The target is a LuxR family quorum sensing-dependent transcriptional regulator from Stappia indica.

Target sequence: MTTTLEAVPFEAIAETRSDPLARELYRAWRSRVALTNRERDCVAWAAEGKTEWESAAILGIAPRTVESHLIAARRKLNAANKVHLVAIAFRLGLIG

Starting binder: SREEFERLAKKVEEKYSKAVEAFEKNDKREFVKRFKELLKAIDELQDLDIDDKEIMKKKENIVMSMEAKAKYYAPEMFERILQ

In silico complex, binder last:
Amino acid sequence: MTTTLEAVPFEAIAETRSDPLARELYRAWRSRVALTNRERDCVAWAAEGKTEWESAAILGIAPRTVESHLIAARRKLNAANKVHLVAIAFRLGLIG
Amino acid sequence: SREEFERLAKKVEEKYSKAVEAFEKNDKREFVKRFKELLKAIDELQDLDIDDKEIMKKKENIVMSMEAKAKYYAPEMFERILQ
């Protein structure tokens, strides 16, 4: 069942293809499932077995910022924990 | 810095207000423009790198709240555009 915030019905998608403004809105809407480059970097290092402190050192940012990116990534991918996050990210091809 | 956090947080609020204003006026093109600007501002705030626990918590709360608000309006505007 489609909720108001998570999906667009197929019929709306078909009409979206014929309306430039609807296509523009659809693209922006769909971008919310994408990880930012920083979020993807943090998930990738977690997948390599790095702690948040190690990832922070590698990326040149604060450990709290790595934590923030991992929290955001978990929210975007609906992941229960870090292990689940890494598994989902691999499954979706978001990391290598 | 705290100043950069305050600037980005204010930017998110301003972009949200403009998107809502366009939505209430049923200005479809303006809404789509402002919605894209809002999403970009949210991402800029999310990417903020400050080693301050209080500021990072406030950032996370604002980002989460604003994403939920943005997602509330998008399906409704799709329906308006496609009618």

All structures and binding effects described here are computed, not measured.

The first trial changes Lys53 to Asp and Lys57 to Glu in the binder's third helix. Lys53 lies against target Arg64, while Lys57 has no lasting contact. With both in place, the binder is predicted to bind far better. Asp53 forms a salt bridge with Arg64, Glu57 grazes it, and binder Glu60 gains a bridge to it as binder Asp51 loses one. Replacing positive charges with negative ones beside an arginine is the likely benefit. The pair enters the baseline.

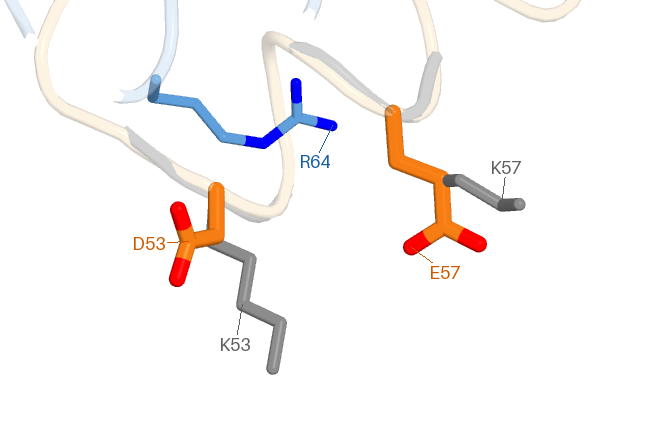
Lys53 to Asp and Lys57 to Glu near Arg64, with old side chains gray, new ones orange and target residues blue. Here and below, any dashes link polar atoms that lie close in one sampled model; the text follows the consensus of the predictions, so the two can differ.

Next comes Lys36 to Tyr in the binder's second helix, where the lysine forms a salt bridge with target Glu24. With this applied, predicted binding is sharply reduced. Tyr36 rests on target Ala28 instead, which probably cannot repay the lost charge pair. Lys36 stays.

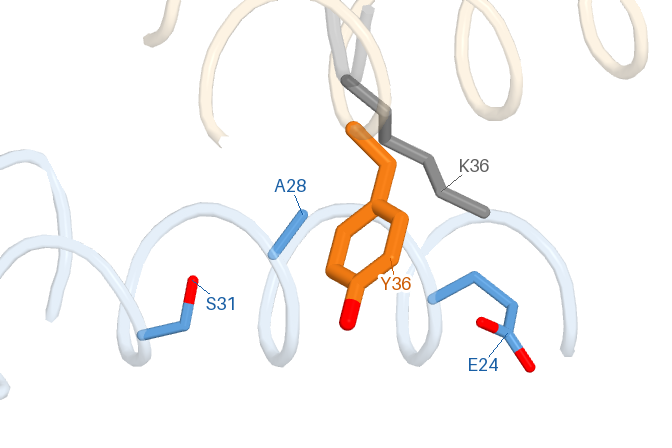
Lys36 to Tyr, with target Glu24, Ala28 and Ser31.

The third trial combines Val32 to Pro, Ile42 to Val and Met77 to Leu. Val32 nestles against target Leu21, Glu24 and Leu25, Ile42 skims target Arg32, and Met77 meets target Leu25. The binder is now expected to bind much less readily, and no reliable complex emerges. Helix-breaking proline is the obvious suspect, though it is not tested alone. All three are dropped.

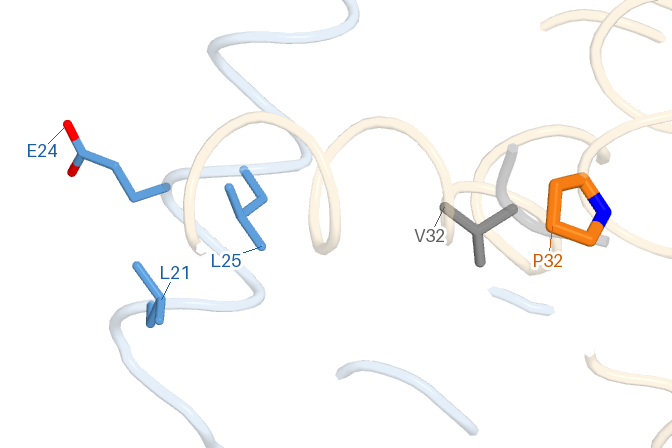
Val32 to Pro, with target Leu21, Glu24 and Leu25.

Asp49 to Tyr alters the loop between the binder's second and third helices. The aspartate touches target Ile61 and hydrogen-bonds to target Thr65 and the Ala62 backbone. I'd call this a heavy loss for predicted binding. The variant has no dependable placement, perhaps because a bulky ring cannot reproduce those close polar contacts. Asp49 remains.

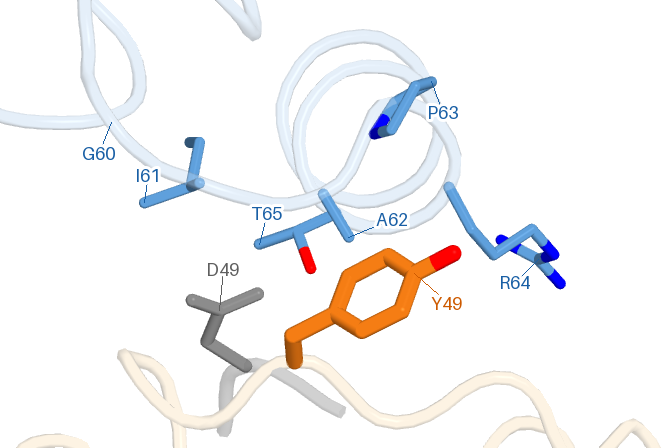
Asp49 to Tyr, overlaid on the earlier pose, with target Gly60 through Thr65.

Val63 to Phe and Lys71 to Arg both affect the third helix, where Val63 brushes target Arg75 and Lys71 lies on target Trp29. With these in place, the binder is modelled to bind far worse. Its position is too uncertain for contacts to explain why, and neither is kept.

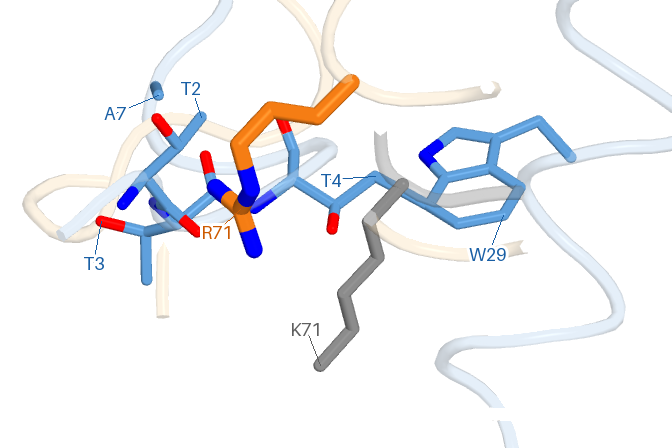
Lys71 to Arg, overlaid on the earlier pose, with target Trp29 and nearby residues.

Ile50 to Ser replaces a binder loop residue that only grazes target Thr65. With it applied, predicted binding is enhanced. The backbone of Ser50 hydrogen-bonds to Thr65, and binder Gln46 gains a hydrogen bond to target His69. A small polar residue may let the loop settle closer. Ser50 joins the baseline.

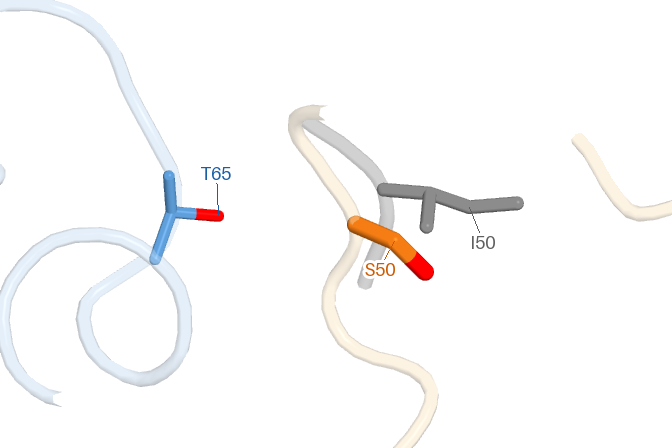
Ile50 to Ser, with target Thr65.

The seventh trial makes Gln46 to His, Glu79 to Val and Leu82 to Arg. Gln46, in the second helix, hydrogen-bonds to target Ser68 and His69. Near the binder's C-terminus, Glu79 has no persistent contact and Leu82 touches target Asp19 and Ala22. The binder is now predicted to bind less readily. His46 bonds to target Glu39 and His69 but gives up Ser68, Val79 just reaches target Ile13, and Arg82 finds no stable partner. Either lost contact could matter, and the set is discarded.

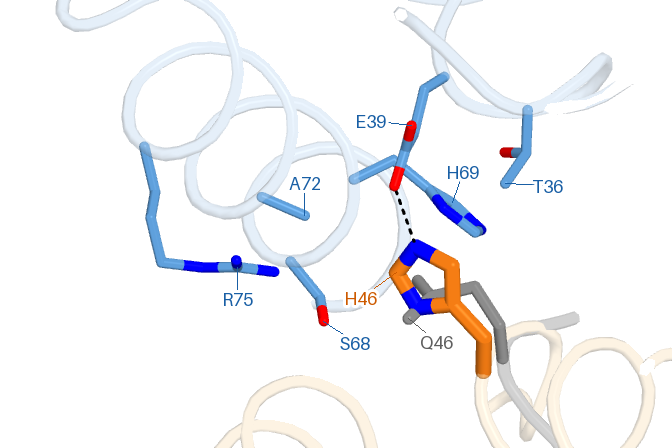
Gln46 to His, with target Glu39, Ser68, His69 and their neighbours.

Lys36 to Arg is paired with Glu67 to Ile. Lys36 bridges to target Glu24, and Glu67, in the third helix, to target Arg32 and Arg75. I'd call the pair a major predicted setback, with no trustworthy complex. Arginine preserves the charge at 36, so removing the acid between two target arginines seems the likelier cause. The baseline stands.

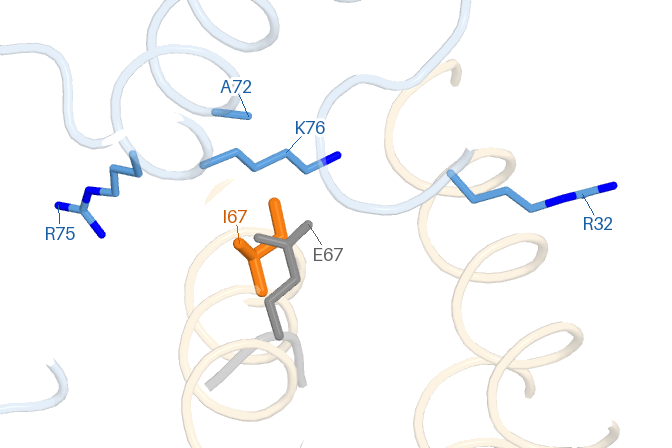
Glu67 to Ile, with target Arg32, Ala72, Arg75 and Lys76.

Gln46 to Pro, made alone, replaces the binder's hydrogen-bond partner for target Ser68 and His69. With proline in place, the binder is expected to bind far worse. No credible pose forms; proline cannot supply those bonds and may distort the helix. It is not retained.

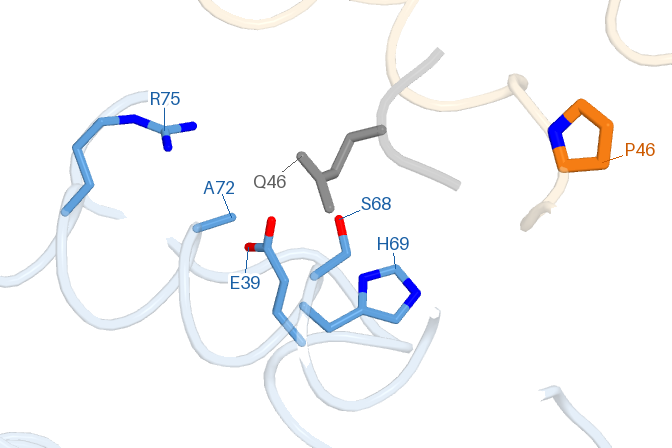
Gln46 to Pro, overlaid on the earlier pose, with target Ser68, His69 and nearby residues.

Gln46 to Asp tests the same contacts with target Ser68 and His69. With aspartate applied, computed binding is greatly reduced. The pose is again unresolved, but a shorter side chain may miss Ser68, and its charge may repel target Glu39. Gln46 stays.

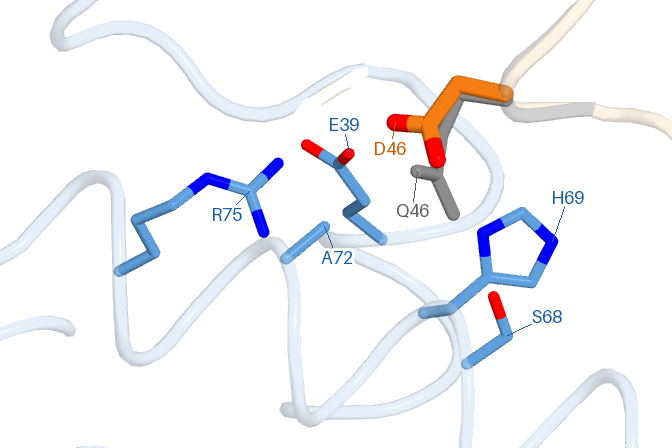
Gln46 to Asp, overlaid on the earlier pose, with target Glu39, Ser68, His69, Ala72 and Arg75.

The eleventh trial changes Glu67 to Asp, Ala74 to Tyr and Phe78 to Leu along the third helix. Glu67 pairs with target Arg32 and Arg75, Ala74 touches target Trp29, and Phe78 covers target Ala12, Ala22, Leu25 and Tyr26. The binder is now predicted to bind more readily. Asp67 keeps both salt bridges, Tyr74 spreads across target Leu25, Tyr26 and Trp29, and Leu78 retains only target Ala22. Moving the aromatic ring one helical turn may cover this hydrophobic patch better, although no substitution is isolated. All three enter the baseline.

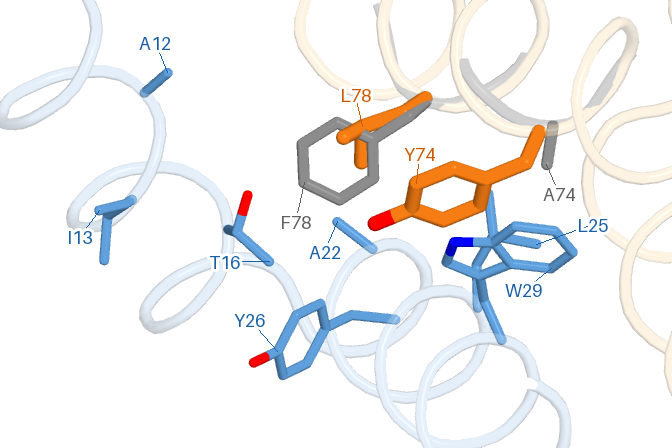
Phe78 to Leu and Ala74 to Tyr, with target Ala22, Leu25, Tyr26, Trp29 and nearby residues.

Asp53 to Lys and Tyr74 to Arg replace the binder's bridge to target Arg64 and its ring on target Leu25, Tyr26 and Trp29. I'd call this a large loss in modelled binding. Lys53 merely lies against Arg64, binder Glu60 loses its bridge there too, and Arg74 touches only Trp29. Charge pairing and hydrophobic cover both seem to suffer, so neither substitution is adopted.

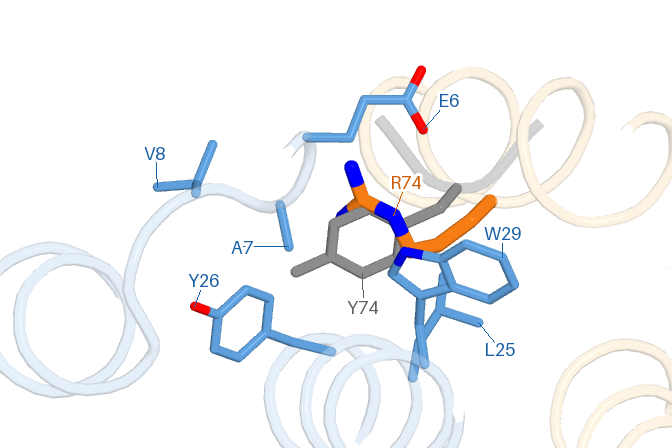
Tyr74 to Arg, with target Leu25, Tyr26, Trp29 and nearby residues.

Gln46 to Glu, Met56 to Gln and Tyr74 to Leu come together. Gln46 bonds to target Ser68, Met56 in the third helix rests on target Arg64 and Thr65, and Tyr74 covers the patch around target Trp29. With these in place, the binder is predicted to bind far worse. Glu46 bridges to target Arg32 and Arg75 but leaves Ser68 and approaches the like-charged target Glu39. Gln56 hydrogen-bonds to target Thr65 and Ser68, while Leu74 loses target Tyr26. The new polar contacts apparently do not offset the costs, and the baseline holds.

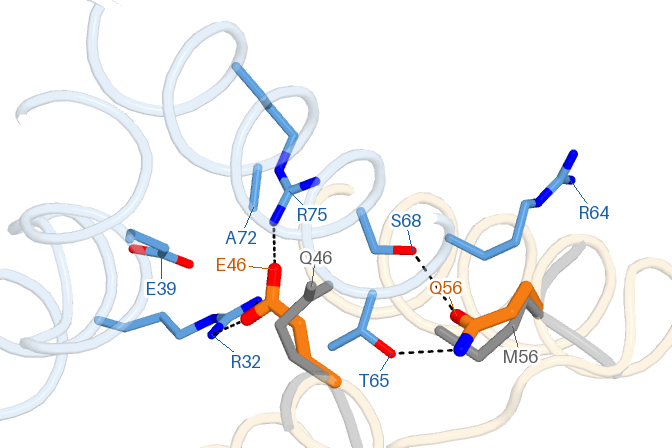
Gln46 to Glu and Met56 to Gln, with target Arg32, Glu39, Arg64, Thr65, Ser68, Ala72 and Arg75.

The next trial makes Asp51 to Glu, Glu60 to Gln and Asp67 to Glu. Loop residue Asp51 skims target Ala62 and Arg64, Glu60 engages target Arg64 and Ser68, and Asp67 pairs with target Arg32 and Arg75. With these applied, expected binding is steeply reduced. Glu51 makes a backbone hydrogen bond with Arg64 and Glu67 keeps both bridges, but Gln60 only brushes target Ser68 and Ile71. Losing the charge at 60 is a plausible cause. None is kept.

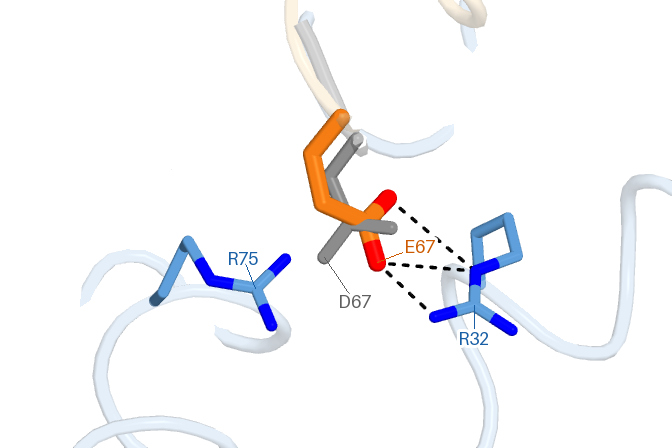
Asp67 to Glu, with target Arg32 and Arg75.

Ser50 to Glu, Glu60 to Gln and Tyr74 to Ala affect the binder's backbone bond to target Thr65, its contacts with target Arg64 and Ser68, and its cover of the target's hydrophobic patch. The binder is now modelled to bind much less readily. Glu50 preserves the backbone bond and Gln60 holds Ser68, but the Arg64 bridge disappears and Ala74 reaches only target Trp29. Those losses probably dominate, and the set is dropped.

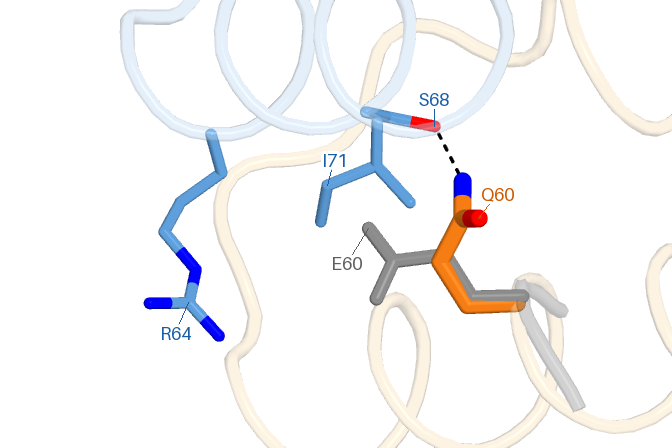
Glu60 to Gln, with target Arg64, Ser68 and Ile71.

Gln46 to Asn and Ser50 to Ile replace the binder residues bonded to target Ser68 and Thr65. I'd call this a severe predicted loss. Asn46 touches target Thr36 instead, Ile50 makes no lasting contact, and binder Glu60 loses target Arg64. The region around the loop appears to loosen, so the baseline is unchanged.

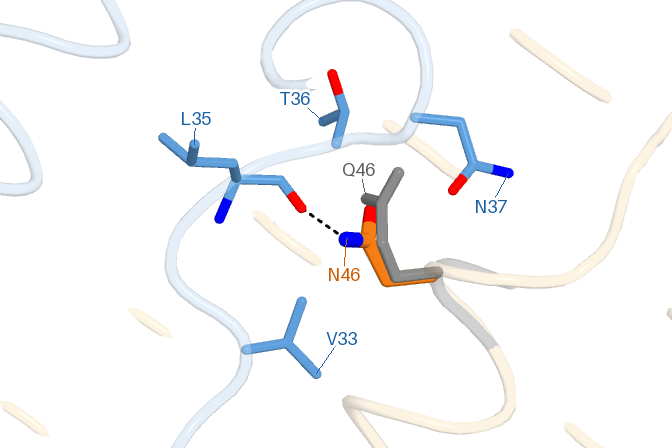
Gln46 to Asn, with the old binder overlaid on the new pose, beside target Val33, Leu35, Thr36 and Asn37.

Leu48 to Phe enlarges a binder loop residue that scarcely meets target Thr65. With it in place, the binder is predicted to bind far worse. Phe48 is just as marginal and a few contacts appear elsewhere, so the interface does not explain the decline. Leu48 stays.

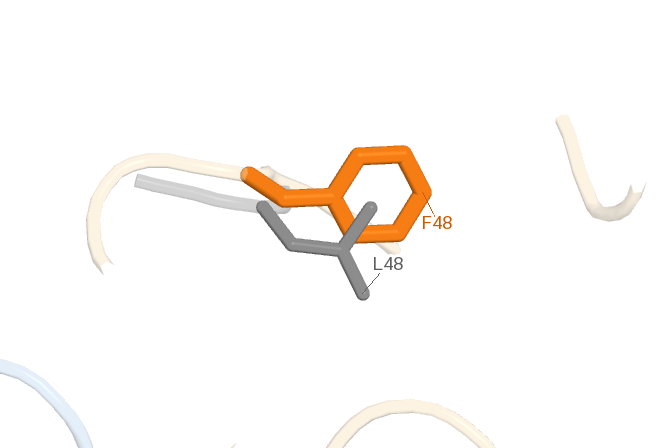
Leu48 to Phe, with no target residue close enough to be drawn.

The best design comes from the eleventh trial and carries the substituted residues Ser50, Asp53, Glu57, Asp67, Tyr74 and Leu78. It has a confidently modelled interface and is predicted to bind far better than the starting binder.

Final binder: SREEFERLAKKVEEKYSKAVEAFEKNDKREFVKRFKELLKAIDELQDLDSDDDEIMEKKENIVMSMDAKAKYYYPEMLERILQ

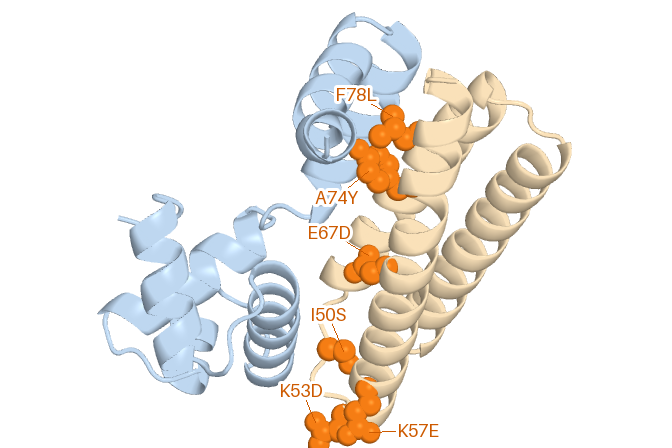
The final complex, with the target pale blue, the binder pale orange and side chains that differ from the start as orange spheres.

The predictions favor acids facing the target's arginines: binder Asp53 and Glu60 at Arg64, Asp43 at Arg32, and Asp67 between Arg32 and Arg75. Target Glu24 calls for a positive partner, supplied by binder Lys36. The target's Leu21, Ala22, Leu25, Tyr26 and Trp29 suit hydrophobic cover from binder Val32, Phe35, Met77, Leu78 and Ile81, with an aromatic ring at 74. Around the loop, the models prefer binder Gln46 at target Ser68, and the compact, polar Asp49 and Ser50 at target Thr65. They disfavor bulky rings at binder positions 48 and 49, proline in the second helix, and lysines near target Arg64. Every variant that replaces binder Gln46 or Tyr74, or removes the charge at 60 or 67, is also predicted to bind worse, though most carry other substitutions too.